Substitutions in a minibinder against a bacterial ferritin/DPS domain protein

The target, a bacterial ferritin/DPS domain-containing protein or one domain of it: MRLAAENEMQHIGETHGAADHDHDMIHELSKRLDALWRMDQYIANADGDINLQNFWRDVKHQEQANVDRLKQLVKEHCAKDCF

The starting design, a minibinder of 94 residues: LSELMSAEDRERLYRMLKEFAEALIEIAKKEYERTGSEEVKRIIDIAEEALEDLKSRSLDSLLVAYAYSVYMTKKFPNPKAERLLADIKALVSR

In silico complex, binder last:
């Protein structure tokens, strides 16, 4: 129904029972976990190109830090039941 | 979500989150057939991805699935999801 879809669009950024930033946080955690998995594969695939391997290692390090921080934020929000 | 959860409690949490995702998918597929809503399709895709990730039983996949179950129940309240989430919360808080 178009009216229901319009209500969902109207609440992007504000949510009656859960904030959109809560969705963003959980979604990004999931995607950053996938990225960590991909970095290991990219490093292996780049065998023989040390500059490219080192770039992927740098990205992996950044993504691990992102994952660690996102995990903490997600746990805090779940514990407070404050989505 | 407790990182000190026993292997038995993790397996039980896995089973409950799996049941939640399956129930959400069933409801959402019926709604998608009725409306063609792209928002509903995104919910189905997210739930199916979470269901696949849960097979690992990793604490990370359990955390993500639990957070989504809390979020989805608030965003799209329905009696089945509320009942399942209540049971999941009881397990997590033990």
């Amino acid at each position: 129904m178009r009216l229901a879809a319009e209500n969902e669009m109207q609440h992007i950024g504000e949510t009656h029972g859960a904030a959109d930033h809560d969705h963003d946080m959980i979604h990004e955690l999931s995607k950053r976990l996938d990225a960590l998995w991909r970095m290991d594969q990219y490093i292996a695939n780049a065998d023989g190109d040390i500059n490219l391997q080192n770039f992927w290692r740098d990205v992996k390090h950044q993504e691990q830090a992102n994952v660690d921080r996102l995990k903490q934020l997600v746990k805090e929000h779940c514990a407070k039941d404050c989505f | 979500l407790s990182e000190l959860m026993s292997a038995e409690d993790r397996e039980r949490l896995y089973r409950m989150l799996k049941e939640f995702a399956e129930a959400l998918i069933e409801i959402a597929k019926k709604e998608y057939e009725r409306t063609g809503s792209e928002e509903v399709k995104r919910i189905i895709d997210i739930a199916e991805e979470a269901l696949e990730d849960l097979k690992s039983r990793s604490l990370d996949s359990l955390l993500v699935a639990y957070a989504y179950s809390v979020y989805m129940t608030k965003k799209f309240p329905n009696p089945k999801a509320e009942r399942l989430l209540a049971d999941i919360k009881a397990l997590v808080s033990r």

The site on the target is mostly helical. One stretch, from A18 to L33, mixes the nonpolar I26, L29 and L33 with the polar H23, H27 and S30 and the acidic D20 and D22. Another includes K71, V74, K75 and C78, and leads into a loop bearing D81 and F83. All structures and binding outcomes here are model predictions, so experiments might show something different.

Trial 1. Is V64A predicted to be good or bad for binding?

Result: Bad. Alanine trims a nonpolar side chain in binder helix 3. Neither the starting design nor this variant can be placed reliably on the target, so contacts cannot explain the decline.

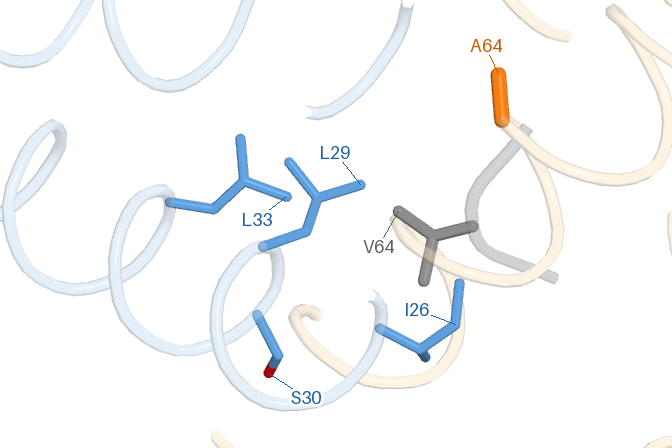
V64A with target I26, L29, S30 and L33, showing the old side chain in gray, the new one in orange and target residues in blue. Throughout, dashed lines are the polar contacts of just the one model drawn; some don't hold up in repeat predictions, and the text doesn't count them.

Trial 2. Are E49Q and V64A together predicted to strengthen or weaken binding?

Result: They are predicted to weaken it. This pair removes a negative charge from binder helix 2 as well as trimming position 64. The pose remains uncertain, and the part played by E49Q is unclear.

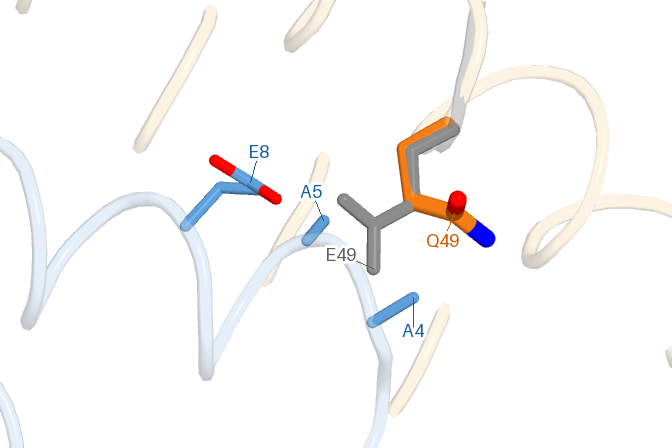
E49Q with target A4, A5 and E8, the old binder laid onto the new pose.

Trial 3. How does E3R look for binding?

Result: Unremarkable, with predicted binding about the same. The substitution reverses a charge in a loop near the binder's N-terminus, and no dependable pose emerges. It is not kept.

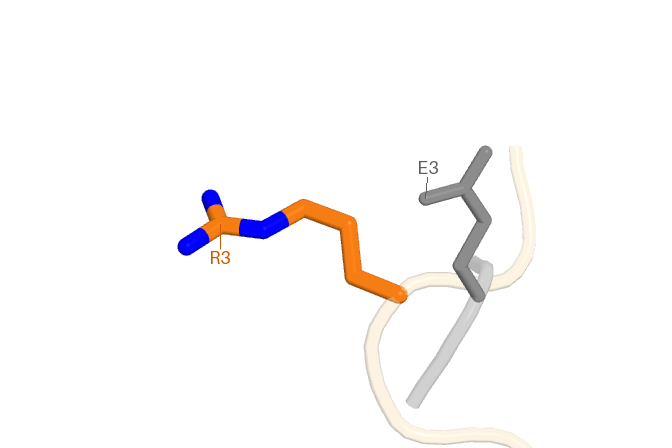
E3R, with no target residue near enough to draw.

Trial 4. In which direction, if any, does D60Q move binding?

Result: Downward; predicted binding deteriorates. A short acid in binder helix 3 becomes a longer, neutral amide, but there is no trustworthy interface from which to read a cause.

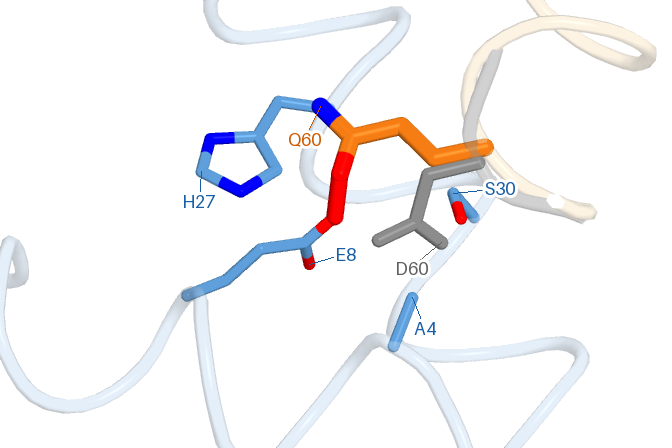
D60Q with target A4, E8, H27 and S30, the old binder laid onto the new pose.

Trial 5. Good or bad for predicted binding: K74E?

Result: Bad. A positive charge in binder helix 3 turns negative. With the binder's placement unsettled before and after, the loss cannot be traced to a target residue.

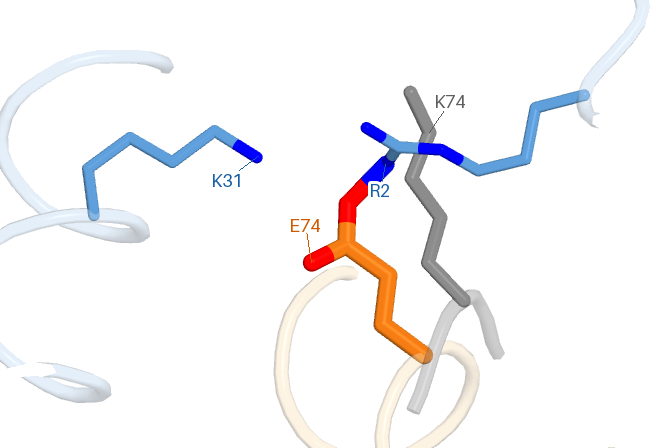
K74E with target R2 and K31, the old binder laid onto the new pose.

Trial 6. Is Y71L with N78T expected to strengthen or weaken binding?

Result: Neither; predicted binding stays about level. Leucine replaces an aromatic ring in binder helix 3, and threonine replaces a loop asparagine. The pose is still unresolved, and the starting design remains the best design so far.

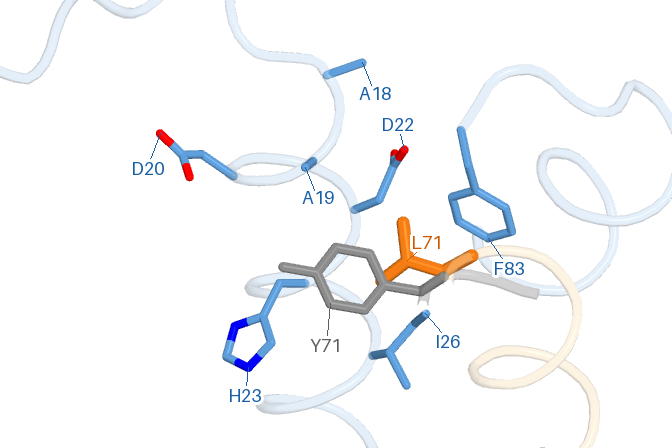
Y71L with target residues including D22, H23, I26 and F83.

Trial 7. How does D53E look for binding?

Result: Very promising; predicted binding improves greatly. The binder now takes up a well-defined pose, in which E53 on its helix 2 forms a hydrogen bond to target S30. Glutamate has the same charge as aspartate and is one methylene longer, so the gain plausibly comes from reach. D53E is carried forward.

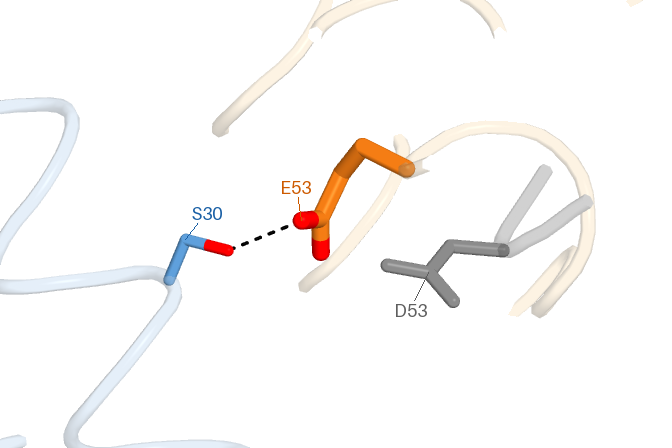
D53E with target S30.

Trial 8. Which way, if at all, does binding move with E39A and D60N?

Result: Downward; modelled binding is weaker than for the best design so far. Binder position 39, in helix 2, has no lasting contact with the target in either form. Binder D60 rests against target L33 and K71 and forms a salt bridge with that lysine. N60 still touches L33 but offers K71 only a hydrogen bond.

Elsewhere, binder Y68 parts from target H23, and binder K74 loses its hydrogen bond to the backbone of target D81. The missing charge pair is a likely cause, though this trial cannot separate the two substitutions.

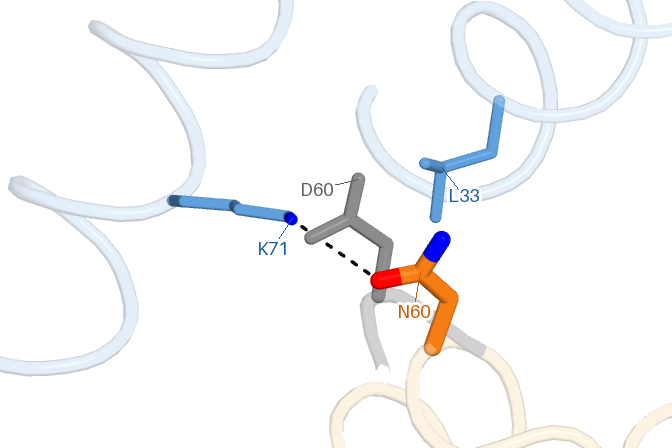
D60N with target L33 and K71.

Trial 9. Is M72L predicted to be good or bad for binding?

Result: Good. Neither methionine nor leucine at this position in binder helix 3 touches the target consistently, and binder V64 and Y68 lose their packing against target S30 and H23, respectively. The contacts do not explain the gain, although leucine may suit the binder's own fold. M72L joins D53E in the best design so far.

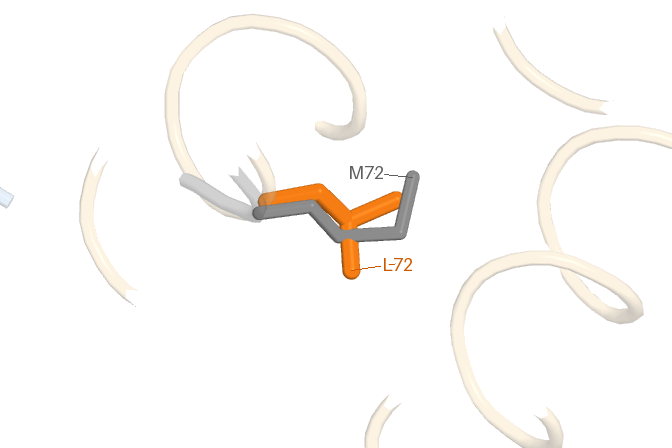
M72L, with no target residue near enough to draw.

Trial 10. On this updated design, is D60Q predicted to strengthen or weaken binding?

Result: It is predicted to weaken it greatly. Binder D60 lies against target L33 and pairs with target K71, whereas the Q60 variant has no reliable pose. Glutamine both removes the charge and lengthens the side chain, and either change could upset that fit.

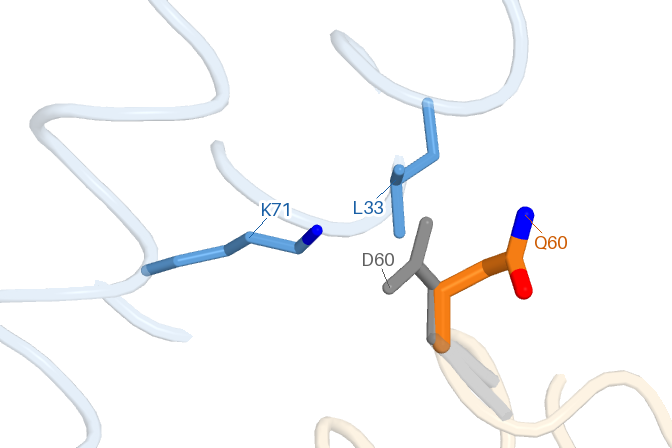
D60Q with target L33 and K71, the variant laid onto the earlier pose.

Trial 11. How do V70Q and K75R together look for binding?

Result: Promising; computed binding improves. Both sit in binder helix 3. Where V70 touches only target F83, Q70 lies against target C78, D81 and F83 and makes a hydrogen bond to the C78 backbone. Binder K75 merely grazes target D22, while R75 forms a salt bridge with it, meets target A19 and donates a hydrogen bond to the backbone of target F83.

Nearby, binder A67 gains contact with target F83, and binder K74 shifts its packing from target F83 to D81. Glutamine's amide and arginine's broad guanidinium group seem well suited to the exposed backbone here, but neither can take the credit alone. Both substitutions are carried forward.

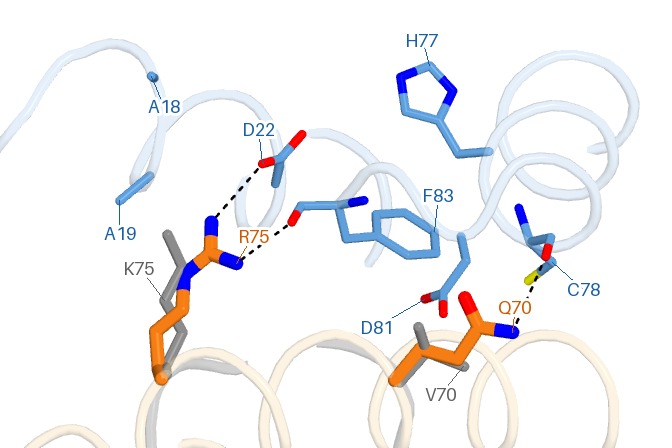
V70Q and K75R with target residues including A19, D22, C78, D81 and F83, the old binder laid onto the new pose.

Trial 12. In which direction, if any, does Q70N move binding?

Result: Sharply downward in the prediction. Binder Q70 reaches the backbone of target C78 and nestles against the adjoining loop; with N70, the binder's placement becomes uncertain. The earlier valine is also short yet supports a pose, so length is probably only part of the reason. Asparagine may be too short to bond as glutamine does and too polar to pack as valine does.

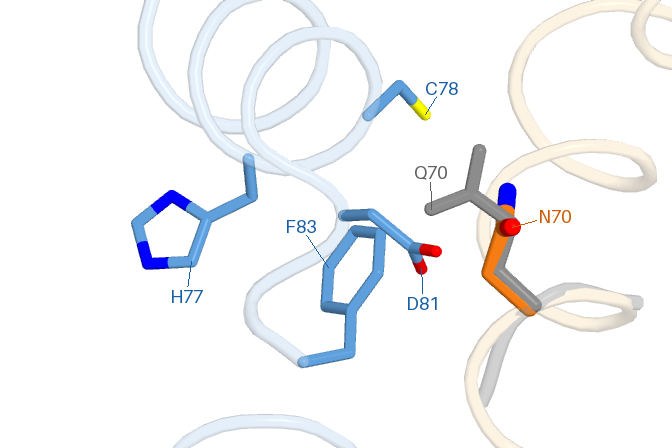
Q70N with target H77, C78, D81 and F83, the variant laid onto the earlier pose.

Trial 13. Good or bad for predicted binding: D60E?

Result: Very bad. Glutamate preserves the charge that binder D60 presents to target K71, yet the variant no longer docks convincingly. Charge alone appears insufficient, perhaps because the space beside target L33 and K71 fits only a short side chain. The same lengthening that helps at binder position 53 hurts here.

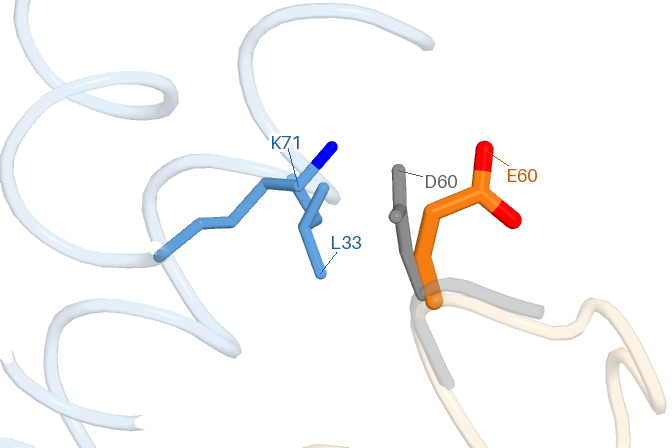
D60E with target L33 and K71, the variant laid onto the earlier pose.

Trial 14. Is D60E with L63Y expected to strengthen or weaken binding?

Result: It is expected to weaken it severely. Binder L63, about a helical turn from D60, fits against target K71, V74 and K75. With both binder side chains enlarged, no dependable pose remains. D60E is already very damaging alone, so the trial shows only that tyrosine does not rescue it.

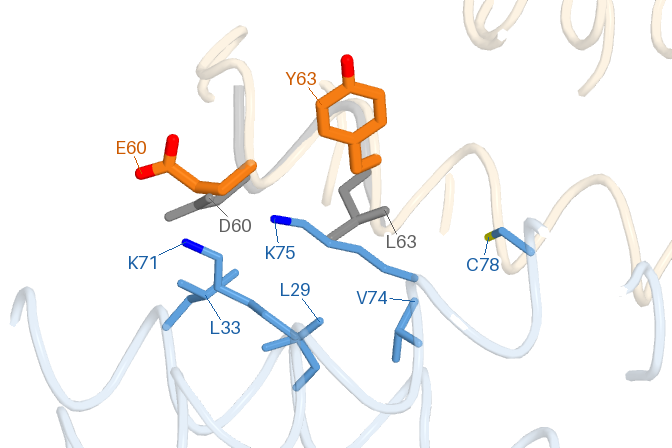
L63Y and D60E with target L29, L33, K71, V74, K75 and C78, the variant laid onto the earlier pose.

Trial 15. How does E53K look for binding?

Result: Unremarkable, with predicted binding essentially unchanged. Binder E53 makes a hydrogen bond to target S30. K53 bonds to that residue's backbone, lies along target S30 and L33, and forms a salt bridge with target D34. Binder V64 and Y68 regain contact with target S30 and H23, respectively, while binder E49 loses its hydrogen bond to H23.

That opposite charges do about equally well suggests that reach matters more than charge here. Added contacts also need not mean better predicted binding. The best design so far keeps E53.

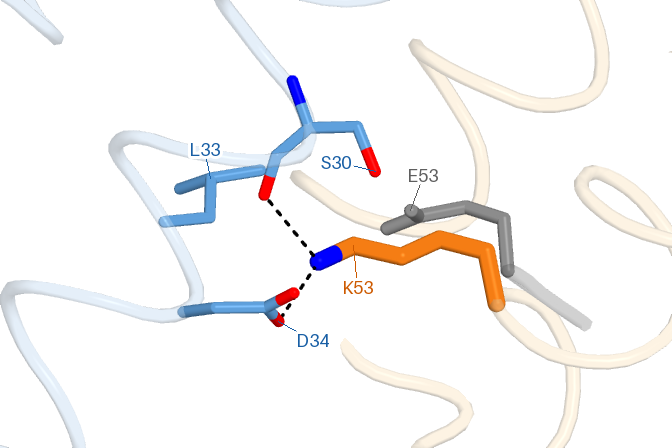
E53K with target S30, L33 and D34.

Trial 16. Which way, if at all, does binding move with E49M and D60I?

Result: Steeply downward; predicted binding is far weaker. Binder E49 makes hydrogen bonds to target H23 and H27, and binder D60 pairs with target K71. The nonpolar replacements cannot reproduce that chemistry, and the variant has no settled pose. How the damage divides between them is unknown.

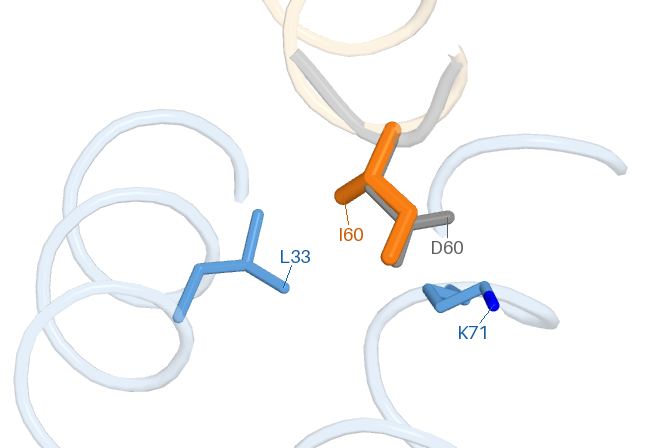
D60I with target L33 and K71, the variant laid onto the earlier pose.

Trial 17. Are D60N and K74E together predicted to be good or bad for binding?

Result: Very bad. In the best design so far, binder K74 holds target D81 through packing, a salt bridge and a hydrogen bond to its backbone. Glutamate would set one acid against another there, while D60N removes the charge facing target K71. The variant cannot be placed with confidence, plausibly because helix 3 loses charge pairing toward both ends, though neither effect is isolated.

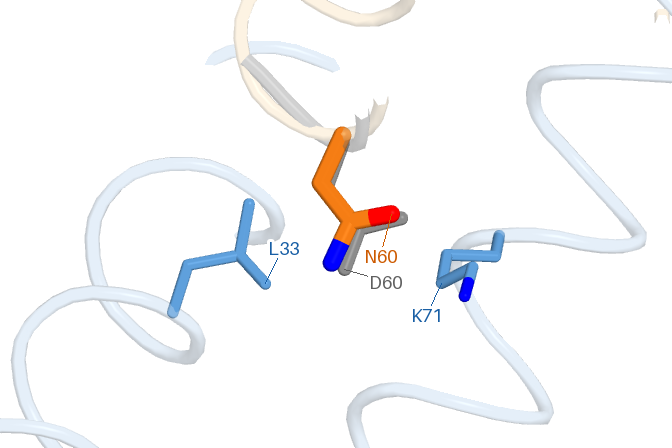
D60N with target L33 and K71, the variant laid onto the earlier pose.

Trial 18. Is D60N alone predicted to strengthen or weaken binding?

Result: It is predicted to weaken it greatly. Binder N60 stays against target L33, but the salt bridge to target K71 gives way to a hydrogen bond, and the pose shifts. Binder Q70 loses its packing with target F83, binder K74 its packing with target D81, and binder R75 its salt bridge with target D22.

Asparagine keeps roughly the size of aspartate without its charge, and glutamate keeps the charge without the size. Since both fare badly, position 60 appears to need the two properties together.

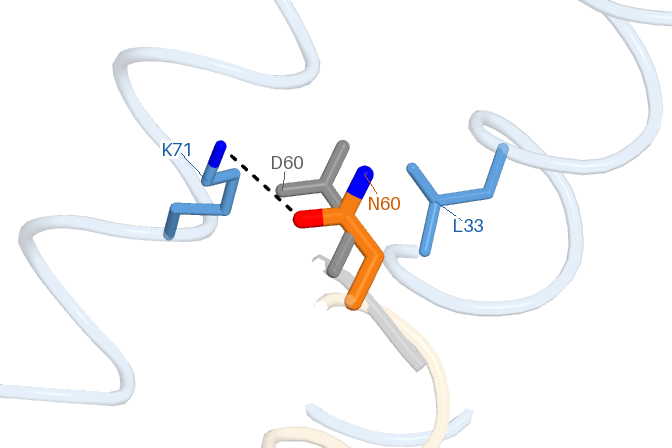
D60N with target L33 and K71.

Trial 19. How does Y71L alone look for binding?

Result: Unremarkable; modelled binding stays about the same. Binder Y71 spreads across target D22, H23, I26 and F83, whereas L71 touches only H23 and I26. Binder R75 also loses its salt bridge to target D22 and its hydrogen bond to the backbone of target F83. Packing against H23 and I26 may therefore be the main job of position 71, and those R75 bonds seem dispensable in this setting. Y71 is retained.

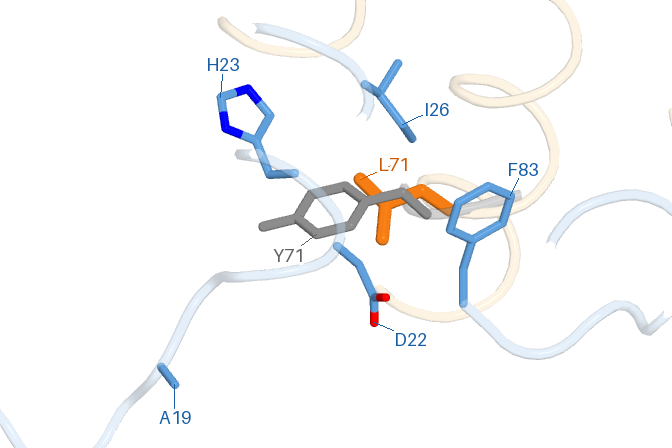
Y71L with target A19, D22, H23, I26 and F83.

The best design overall carries D53E, V70Q, M72L and K75R: LSELMSAEDRERLYRMLKEFAEALIEIAKKEYERTGSEEVKRIIDIAEEALEELKSRSLDSLLVAYAYSQYLTKRFPNPKAERLLADIKALVSR

Its interface is modelled with confidence, and it is predicted to bind far better than the starting design.

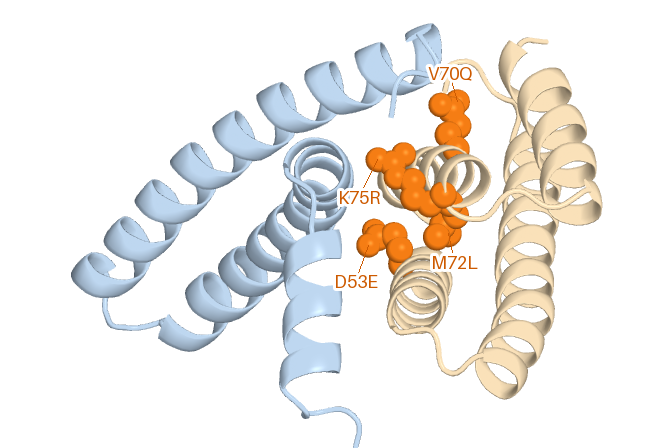
The whole final complex, with the target in pale blue, the binder in pale orange and the side chains that differ from the start as orange spheres.

Against this target, the predictions favor a binder helix with a nonpolar middle and polar anchors toward each end. In helix 3, binder L63 meets target K71, V74 and K75, binder V64 meets target L29, and binder Y66 meets target C78. Binder A67, Y68 and Y71 gather around target I26, with leucine serving about as well as tyrosine at 71. At one end, the clearest preference is for aspartate at binder position 60, opposite target K71. At the other, the predictions favor binder Q70 and R75 together, reaching the target backbone at C78 and F83, with binder K74 paired to target D81.

On helix 2, they favor a long polar side chain at binder position 53, either glutamate or lysine, that can reach target S30. The modelled interface also has binder E49 bonding to target H23 and H27, and three contacts that no trial probes: binder I46 with target H23, binder R42 with target D20, and binder K89, in helix 4, with target D81. Leucine is preferred to methionine at binder position 72, although it makes no steady contact.

The predictions argue against lengthening or neutralizing binder D60 and against shortening binder Q70 to asparagine. They also disfavor V64A and K74E in the binder, with less certainty about why, since each is tried alone only in a design whose pose is unresolved.